# Reading an antibody interface with ApaG

The target is ApaG, a protein from Gammaproteobacteria. The site on it combines strands with neighboring loops, offering hydrophobic side chains, charged groups and exposed backbone.

Target sequence: MSSGDIRITTVPHYLAEHSTPDEQNYVFAYTITIQNHGSASVQLLSRRWLITDANGKVLEVEGEGVVGEQPNIAPGAVFTYTSGVNLATPLGVMEGSYRLVKQDGSEFDTPIAPFRLSLPNLIN

The binder is an antibody Fv, made of the variable domains of a heavy chain (HC) and a light chain (LC).

Starting design: VH: QITLKESGPTLVKPTQTLTLTCTFSGFSSDDDGIGVSWIRQPPGKALEWLASIMGKDTKFYNPSLKSRLTVTKDTSKNQVVLTMTNMDPVDTATYYCARAVDGYFDYWGQGTLVTVSS VL: DIQMTQSPSSLSTSVGDRVTITCRASQDISNYLAWYQQKPGKAPKLLIYDASNLLSGVASRFSGSGSGTDFTFTISSLQPEDVATYFCQQDLRVALTFGQGTKLEIK

A model of the two together, with the target as the first chain:
């Protein structure tokens, strides 16, 4: 089982009501969906994020689990969660990885493709 | 109808400061995710993004040119002004202003050719 | 900076032919890619955003695909009015960067 069997989708949202642009504080929520397309169950152990703002400042975040959980994701199942992030700029990029473990104890990382944190896109 | 138009000098000497004005209509430049950007194109070469002013007053600059660029906005006049210091003959290009929707440019001015020569 | 490399640099083909232009980013940009058309003496015109979304009012013969680092722009059946230079552009990271362009001609 490889990282290619795990599909990760990301949906960011700008939270205008929680943001204070005058204080250089821009708040975003991001919803992550993790889908297991493999044949074996996996457990999410930890996350690693690299968060880059529009000034090029990089913040690295690591932690056990996500939203206080280390979910088990069965074959064909999904796990969805929402979390938040603050930036000093109205534009930024998040990217990273999850560390997962199979029933046999083997661990692997699955990458999270970069996604943009920005004010809403109005192009129809 | 959304329109943008560049105005300013067409000839500058090396070391001088270029000031270009973008006058626009048909949209609000203060809306979140909406702004005005400056992009240039040297003759026969690729487009190069210079600066954007997004939303109320959030500014972004091309890092390679940041020390030479200033972008400002006067919402009451529907104008955005680009200032570029220490002009050099390699800066000869057509300068465009465009409406930015985040990082895409959906409406463009006609452009103004700025020649830098002694 | 993210370098955007287009190929081919020029292309000459016949009306009705399928045209394919590629764009490669020097690092993963997910789907944050736009395609522009520029005719001589004119400003660029946005055709496609987010790699595959056709802007309203753009002819359906234009399409885009790809994600990550490799992207494709397609004209399903070339028309005379499609003679232009075509550019890709990434908008994931500052500085925003454009490809060098692909000049398309009718032979």
């Amino acid at each position: 089982m490889s990282s290619g069997d795990i599909r990760i989708t990301t949906v960011p949202h700008y939270l205008a009501e929680h943001s204070t642009p005058d204080e250089q504080n821009y708040v975003f929520a991001y919803t992550i969906t993790i889908q297991n397309h493999g044949s074996a169950s996996v457990q999410l152990l930890s996350r690693r994020w690299l968060i880059t703002d529009a000034n090029g400042k990089v913040l690295e975040v690591e932690g056990e689990g996500v939203v206080g959980e280390q979910p088990n994701i069965a074959p064909g199942a999904v796990f969805t969660y929402t979390s938040g992030v603050n930036l000093a700029t109205p534009l930024g990029v998040m990217e990273g990885s999850y560390r997962l473990v199979k029933q046999d104890g083997s661990e692997f990382d699955t990458p999270i493709a970069p996604f943009r944190l920005s004010l809403p896109n109005l192009i129809n | 109808q959304i329109t943008l138009k560049e105005s300013g000098p067409t000839l500058v000497k090396p070391t001088q400061t270029l000031t270009l004005t973008c006058t626009f209509s048909g949209f609000s430049s203060d809306d979140d995710g909406i702004g005005v950007s400056w992009i240039r194109q040297p003759p026969g070469k690729a487009l190069e993004w210079l600066a954007s002013i997004m939303g109320k007053d959030t500014k972004f600059y091309n890092p390679s040119l940041k020390s030479r660029l200033t972008v400002t906005k006067d919402t009451s006049k529907n104008q955005v002004v680009l200032t570029m210091t220490n002009m050099d003959p390699v800066d000869t290009a057509t300068y465009y202003c465009a409406r930015a929707v985040d990082g895409y440019f959906d409406y463009w001015g006609q452009g103004t050719l700025v020649t830098v020569s002694s | 900076d993210i370098q955007m490399t287009q190929s081919p640099s020029s292309l000459s083909t016949s009306v009705g032919d399928r045209v394919t232009i590629t764009c490669r980013a020097s690092q993963d940009i997910s789907n944050y890619l736009a395609w522009y058309q520029q005719k001589p003496g004119k400003a660029p015109k946005l055709l496609i955003y987010d790699a595959s979304n056709l802007l309203s009012g753009v002819a359906s013969r234009f399409s885009g695909s790809g994600s990550g680092t490799d992207f494709t722009f397609t004209i399903s059946s070339l028309q005379p009015e499609d003679v232009a230079t075509y550019f890709c552009q990434q908008d994931l990271r500052v500085a925003l960067t454009f490809g060098q362009g692909t000049k398309l001609e009718i032979k």

Nothing here has been tested in an assay: all structures and effects on binding are a model's predictions. Numbering runs sequentially along each chain. Each round makes substitutions in the parent sequence, the best design so far, and is judged against it.

## The rim and the light-chain loops

What happens with A to S at HC position 100 and L to Y at LC position 55? The alanine, in CDR-H3, has no stable target contact, and the leucine, in CDR-L2, only grazes target I123. Predicted affinity is higher, and both substitutions enter the parent sequence. Neither new residue keeps in contact with the target, so the contacts do not explain the gain.

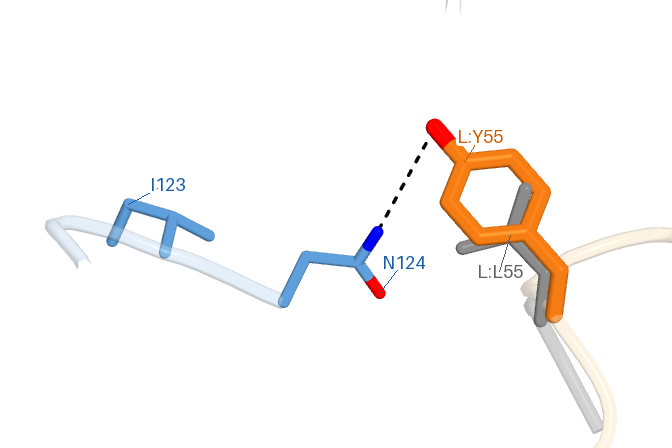
L to Y at LC position 55 is shown near target I123 and N124, with the old side chain gray, the new one orange and target residues blue. Each close-up shows one of several predicted models, with close polar atoms joined by dashes; some don't hold up in repeat predictions, and the text doesn't count them.

How does G to S at HC position 103 fare alongside Y to F at LC position 32? The CDR-H3 glycine brushes target R116, while the CDR-L1 tyrosine lies against target F115 and R116 and hydrogen-bonds to the R116 backbone. The variant underperforms badly in silico and cannot be placed reliably on the target. Phenylalanine lacks the hydroxyl for that bond, and serine adds bulk near the arginine, but this round cannot separate the two effects.

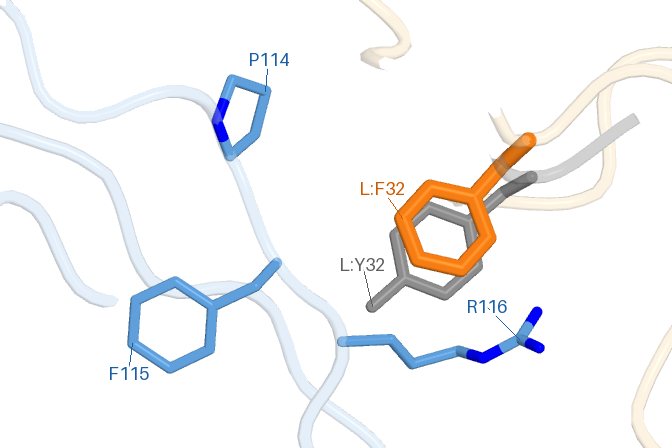
Y to F at LC position 32 is shown with target P114, F115 and R116.

What about L to Y at LC position 92, where the CDR-L3 leucine nestles among target V93, P114 and R116? Predicted affinity is far lower, and the model finds no convincing bound arrangement. The aromatic ring is probably too large for the space that leucine fills.

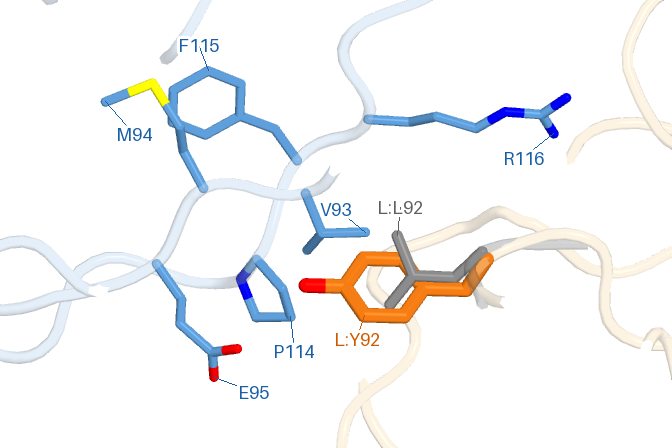
L to Y at LC position 92 is overlaid on the parent's pose, near target V93, P114 and R116.

## The heavy chain and the target's C-terminal loop

What follows from V to T at HC position 101 and D to L at HC position 102, two CDR-H3 residues that rest against target N121? Predicted affinity is essentially unchanged, and the parent sequence stays. HC T101 now touches target I123, HC L102 touches target S118, and HC Y104 gains a hydrogen bond to target N121. The new contacts may simply offset the old ones.

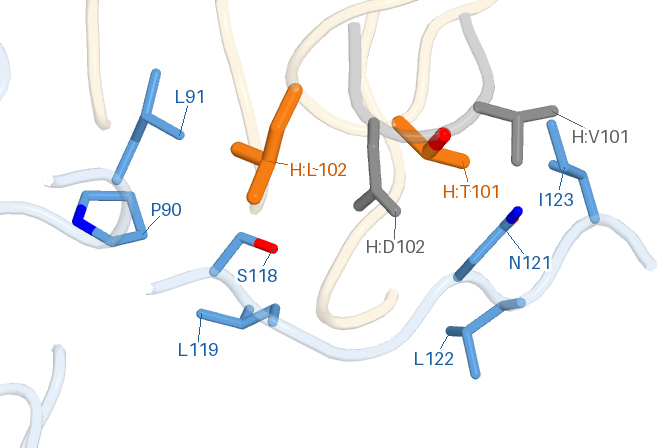
V to T at HC position 101 and D to L at HC position 102 are shown with target residues including S118, N121 and I123.

Does D to G at HC position 31 matter, given that this CDR-H1 aspartate leans on target L122? The variant performs about the same in silico and is not kept. Glycine hardly reaches L122, but HC D32 gains a backbone-to-backbone hydrogen bond with it, and HC D102 forms a salt bridge with target R116. These may make up for the missing side chain.

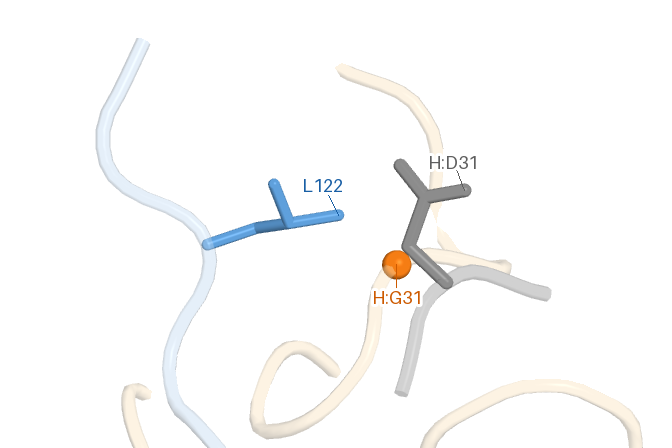
D to G at HC position 31 is shown beside target L122.

## The light chain around target P114 to R116

What does Y to F at LC position 32 do alone, at the tyrosine that contacts target F115 and R116? Predicted affinity is much lower, with no dependable model of the complex. This substitution is therefore harmful even without the serine at HC position 103. Since the ring remains, the likely cause is the lost hydrogen bond from the hydroxyl to the R116 backbone.

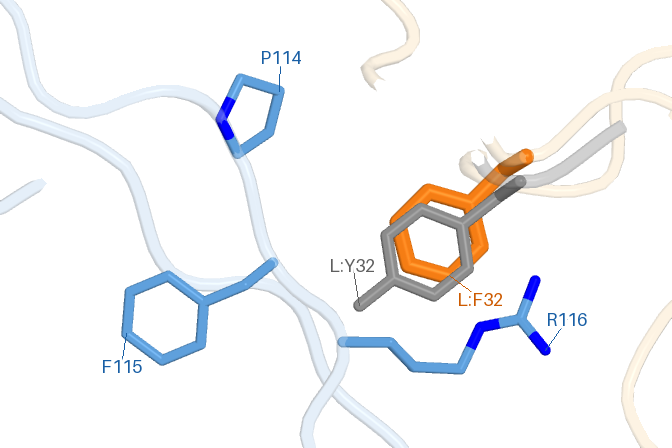
Y to F at LC position 32 is shown beside target P114, F115 and R116.

How does the design respond to D to W at LC position 28, a CDR-L1 residue lying against target P114? It underperforms the parent sequence in silico. Tryptophan still meets P114, while HC V101 gains contact with target L122 and LC Y55 with target I123. The contacts do not account for the decline, a reminder that more touching surface need not mean higher predicted affinity.

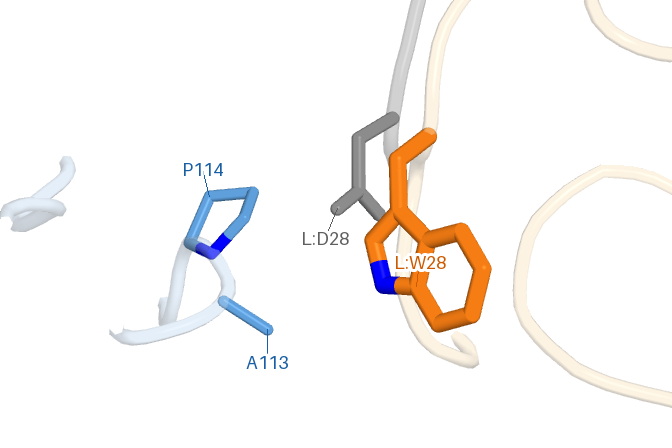
D to W at LC position 28 is shown with target A113 and P114.

What if the substitution is Y to N at LC position 32, putting a small polar group where the ring meets target F115 and R116? Predicted affinity is far lower, and the binder's placement becomes uncertain. Asparagine can form hydrogen bonds, but it is probably too short to reach the R116 backbone and has no ring to pack with. Taken with phenylalanine, this suggests that the position needs a hydroxyl held at tyrosine's reach.

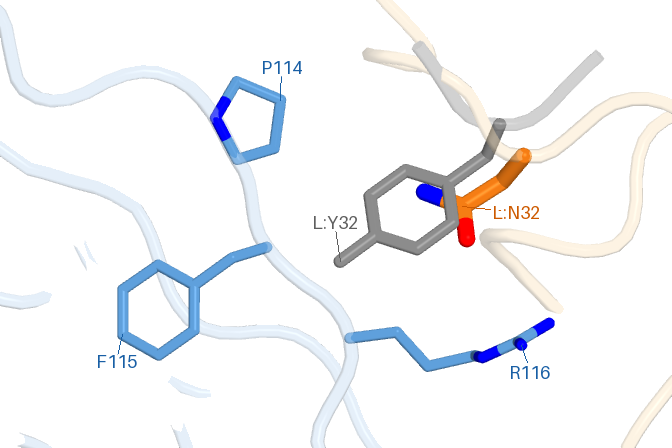
Y to N at LC position 32 is shown with target P114, F115 and R116.

What comes of pairing Y to E at LC position 32 with Y to W at LC position 49? The first tyrosine engages target F115 and R116, while the second, in the framework, has no persistent target contact in the parent sequence. The pair underperforms by a wide margin in silico and yields no trustworthy pose. Losing LC Y32 could well be enough, so the tryptophan's own effect is unknown.

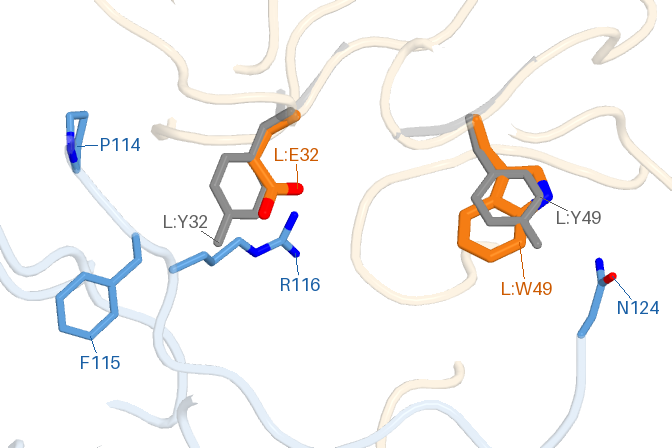
Y to E at LC position 32 and Y to W at LC position 49 are overlaid on the parent's pose, with target P114, F115, R116 and N124.

And Y to F at LC position 49 together with L to Y at LC position 92? The tyrosine makes no lasting contact, whereas the leucine touches target V93, P114 and R116. Predicted affinity is much lower, and the model cannot settle on a complex. Tyrosine at LC position 92 does this alone, so the round says little about position 49.

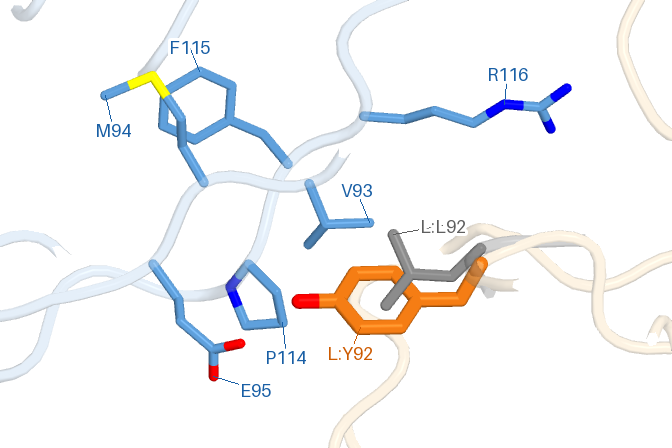
L to Y at LC position 92 is laid onto the parent's pose, among target residues including V93, P114 and R116.

## The surface around target P90 to V93

What is the effect of T to D at HC position 58, where the CDR-H2 threonine sits against target P90? Predicted affinity is far higher, and the substitution joins the parent sequence. Aspartate keeps the P90 contact. Elsewhere, HC I34 now meets target I123, and HC D102 lies against target R116 and forms a salt bridge with it. The benefit may come from a shift in how the heavy chain sits, although that salt bridge also appears with glycine at HC position 31 without a net gain.

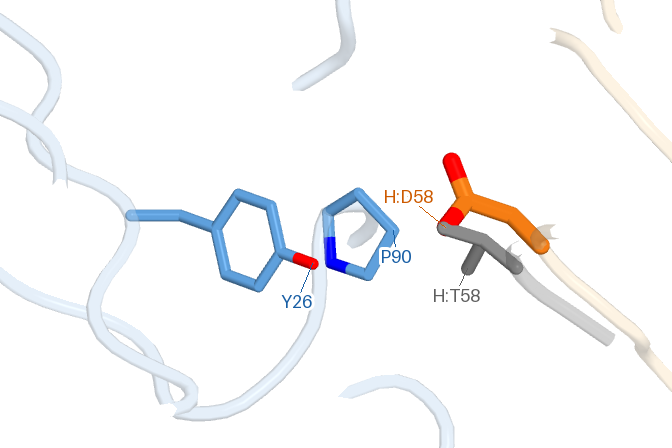
T to D at HC position 58 is shown with target Y26 and P90.

How do I to L at HC position 34 and L to V at LC position 92 play out? The CDR-H1 isoleucine contacts target I123, and the leucine spans target V93, P114 and R116. The variant strongly underperforms in silico. HC L34 only skims I123, and LC V92 retains just V93. Both chemically mild substitutions seem to loosen the packing, and neither can be blamed alone.

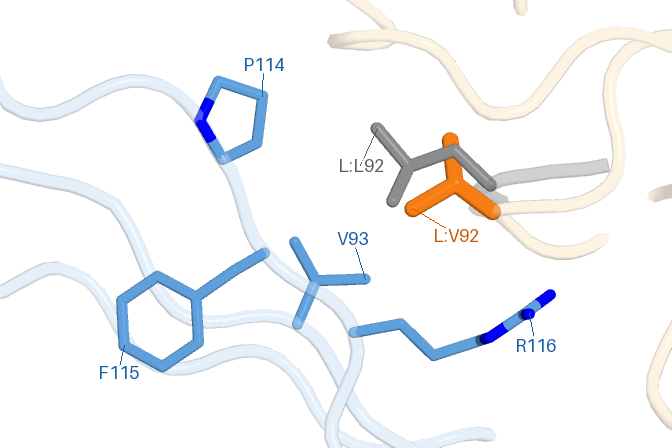
L to V at LC position 92 is shown with target V93, P114, F115 and R116.

What about V to L at LC position 94 with L to Y at LC position 96, both in CDR-L3? The valine grazes target L91, and the leucine has no regular partner on the target. This variant greatly outperforms the parent sequence in silico and replaces it. LC L94 packs against target A54 and L91, while LC Y96 touches L91 only lightly. The longer leucine plausibly covers this hydrophobic patch better, though the gain belongs to the pair.

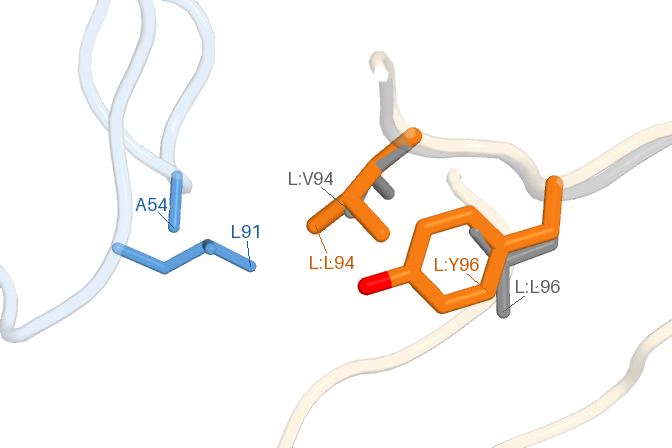
V to L at LC position 94 and L to Y at LC position 96 are shown with target A54 and L91.

## The charged contacts

What happens with D to E at HC position 32 and R to N at LC position 93? The CDR-H1 aspartate rests on target L119, and the CDR-L3 arginine lies along target V93 and forms a salt bridge with target E95. Predicted affinity is far lower. HC E32 keeps the L119 contact, but LC N93 loses the salt bridge and scarcely reaches V93. The lost arginine is the likelier cause, though it is not tested alone.

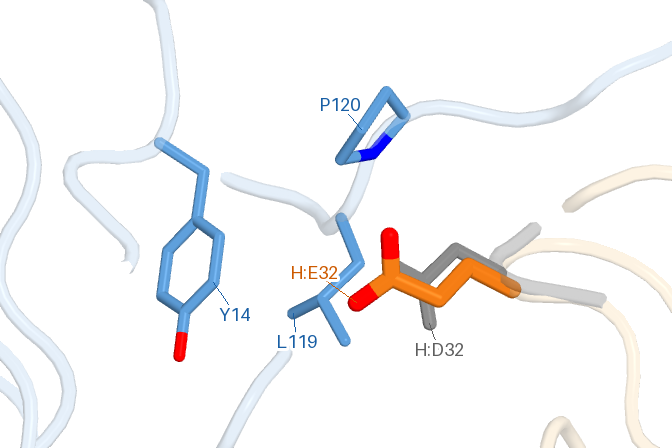
D to E at HC position 32 is shown with target Y14, L119 and P120.

How does D to Y at LC position 91 fare, where the CDR-L3 aspartate holds target R116 through a salt bridge and a backbone hydrogen bond? It underperforms in silico. The backbone bond survives, LC Y96 gains a hydrogen bond to R116, and LC L92 trades its R116 contact for target F115. However, R116 loses its salt bridges to both LC position 91 and HC D102. The new neutral contacts apparently cannot replace that charge pairing.

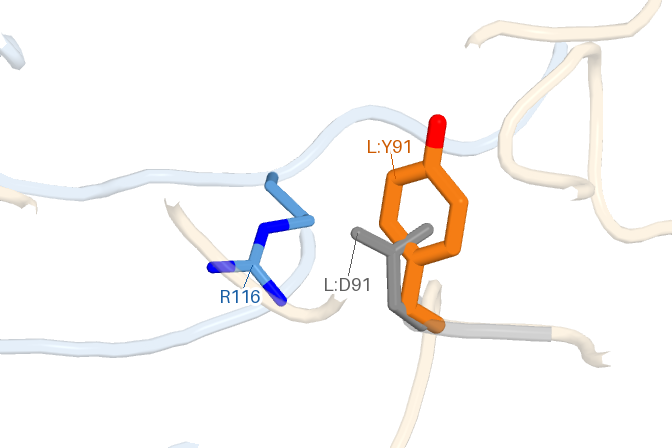
D to Y at LC position 91 is shown beside target R116.

## The whole interface

The best design carries A to S at HC position 100, T to D at HC position 58, L to Y at LC positions 55 and 96, and V to L at LC position 94. Its predicted affinity is far higher than the starting design's, and its interface is modelled with confidence.

Final design: VH: QITLKESGPTLVKPTQTLTLTCTFSGFSSDDDGIGVSWIRQPPGKALEWLASIMGKDDKFYNPSLKSRLTVTKDTSKNQVVLTMTNMDPVDTATYYCARSVDGYFDYWGQGTLVTVSS VL: DIQMTQSPSSLSTSVGDRVTITCRASQDISNYLAWYQQKPGKAPKLLIYDASNLYSGVASRFSGSGSGTDFTFTISSLQPEDVATYFCQQDLRLAYTFGQGTKLEIK

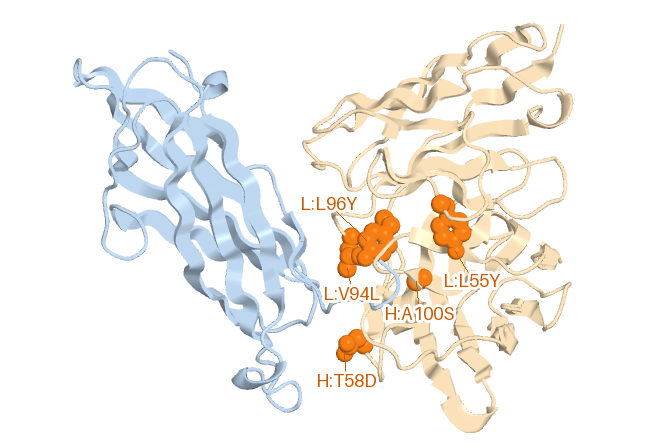
The final complex is shown with the target pale blue, the binder pale orange and the side chains that differ from the start as orange spheres.

The predictions favor a binder organized around target R116, with tyrosine at LC position 32 bonding to its backbone and aspartates at LC position 91 and HC position 102 pairing with its charge. Support for HC D102 is weaker, since a variant of an earlier parent sequence lacks it at no net cost. Nearby, arginine at LC position 93 complements target E95.

For packing, they favor leucine at LC position 92 against target V93 and P114, and aspartate at HC position 58 beside target P90. On the evidence of paired substitutions, they also favor leucine at LC position 94 over target A54 and L91, accompanied by LC Y96, and isoleucine at HC position 34 against target I123.

They argue against replacing LC Y32, even with phenylalanine, against removing the charges at LC positions 91 and 93, and against bulky aromatic side chains at LC positions 28 and 92.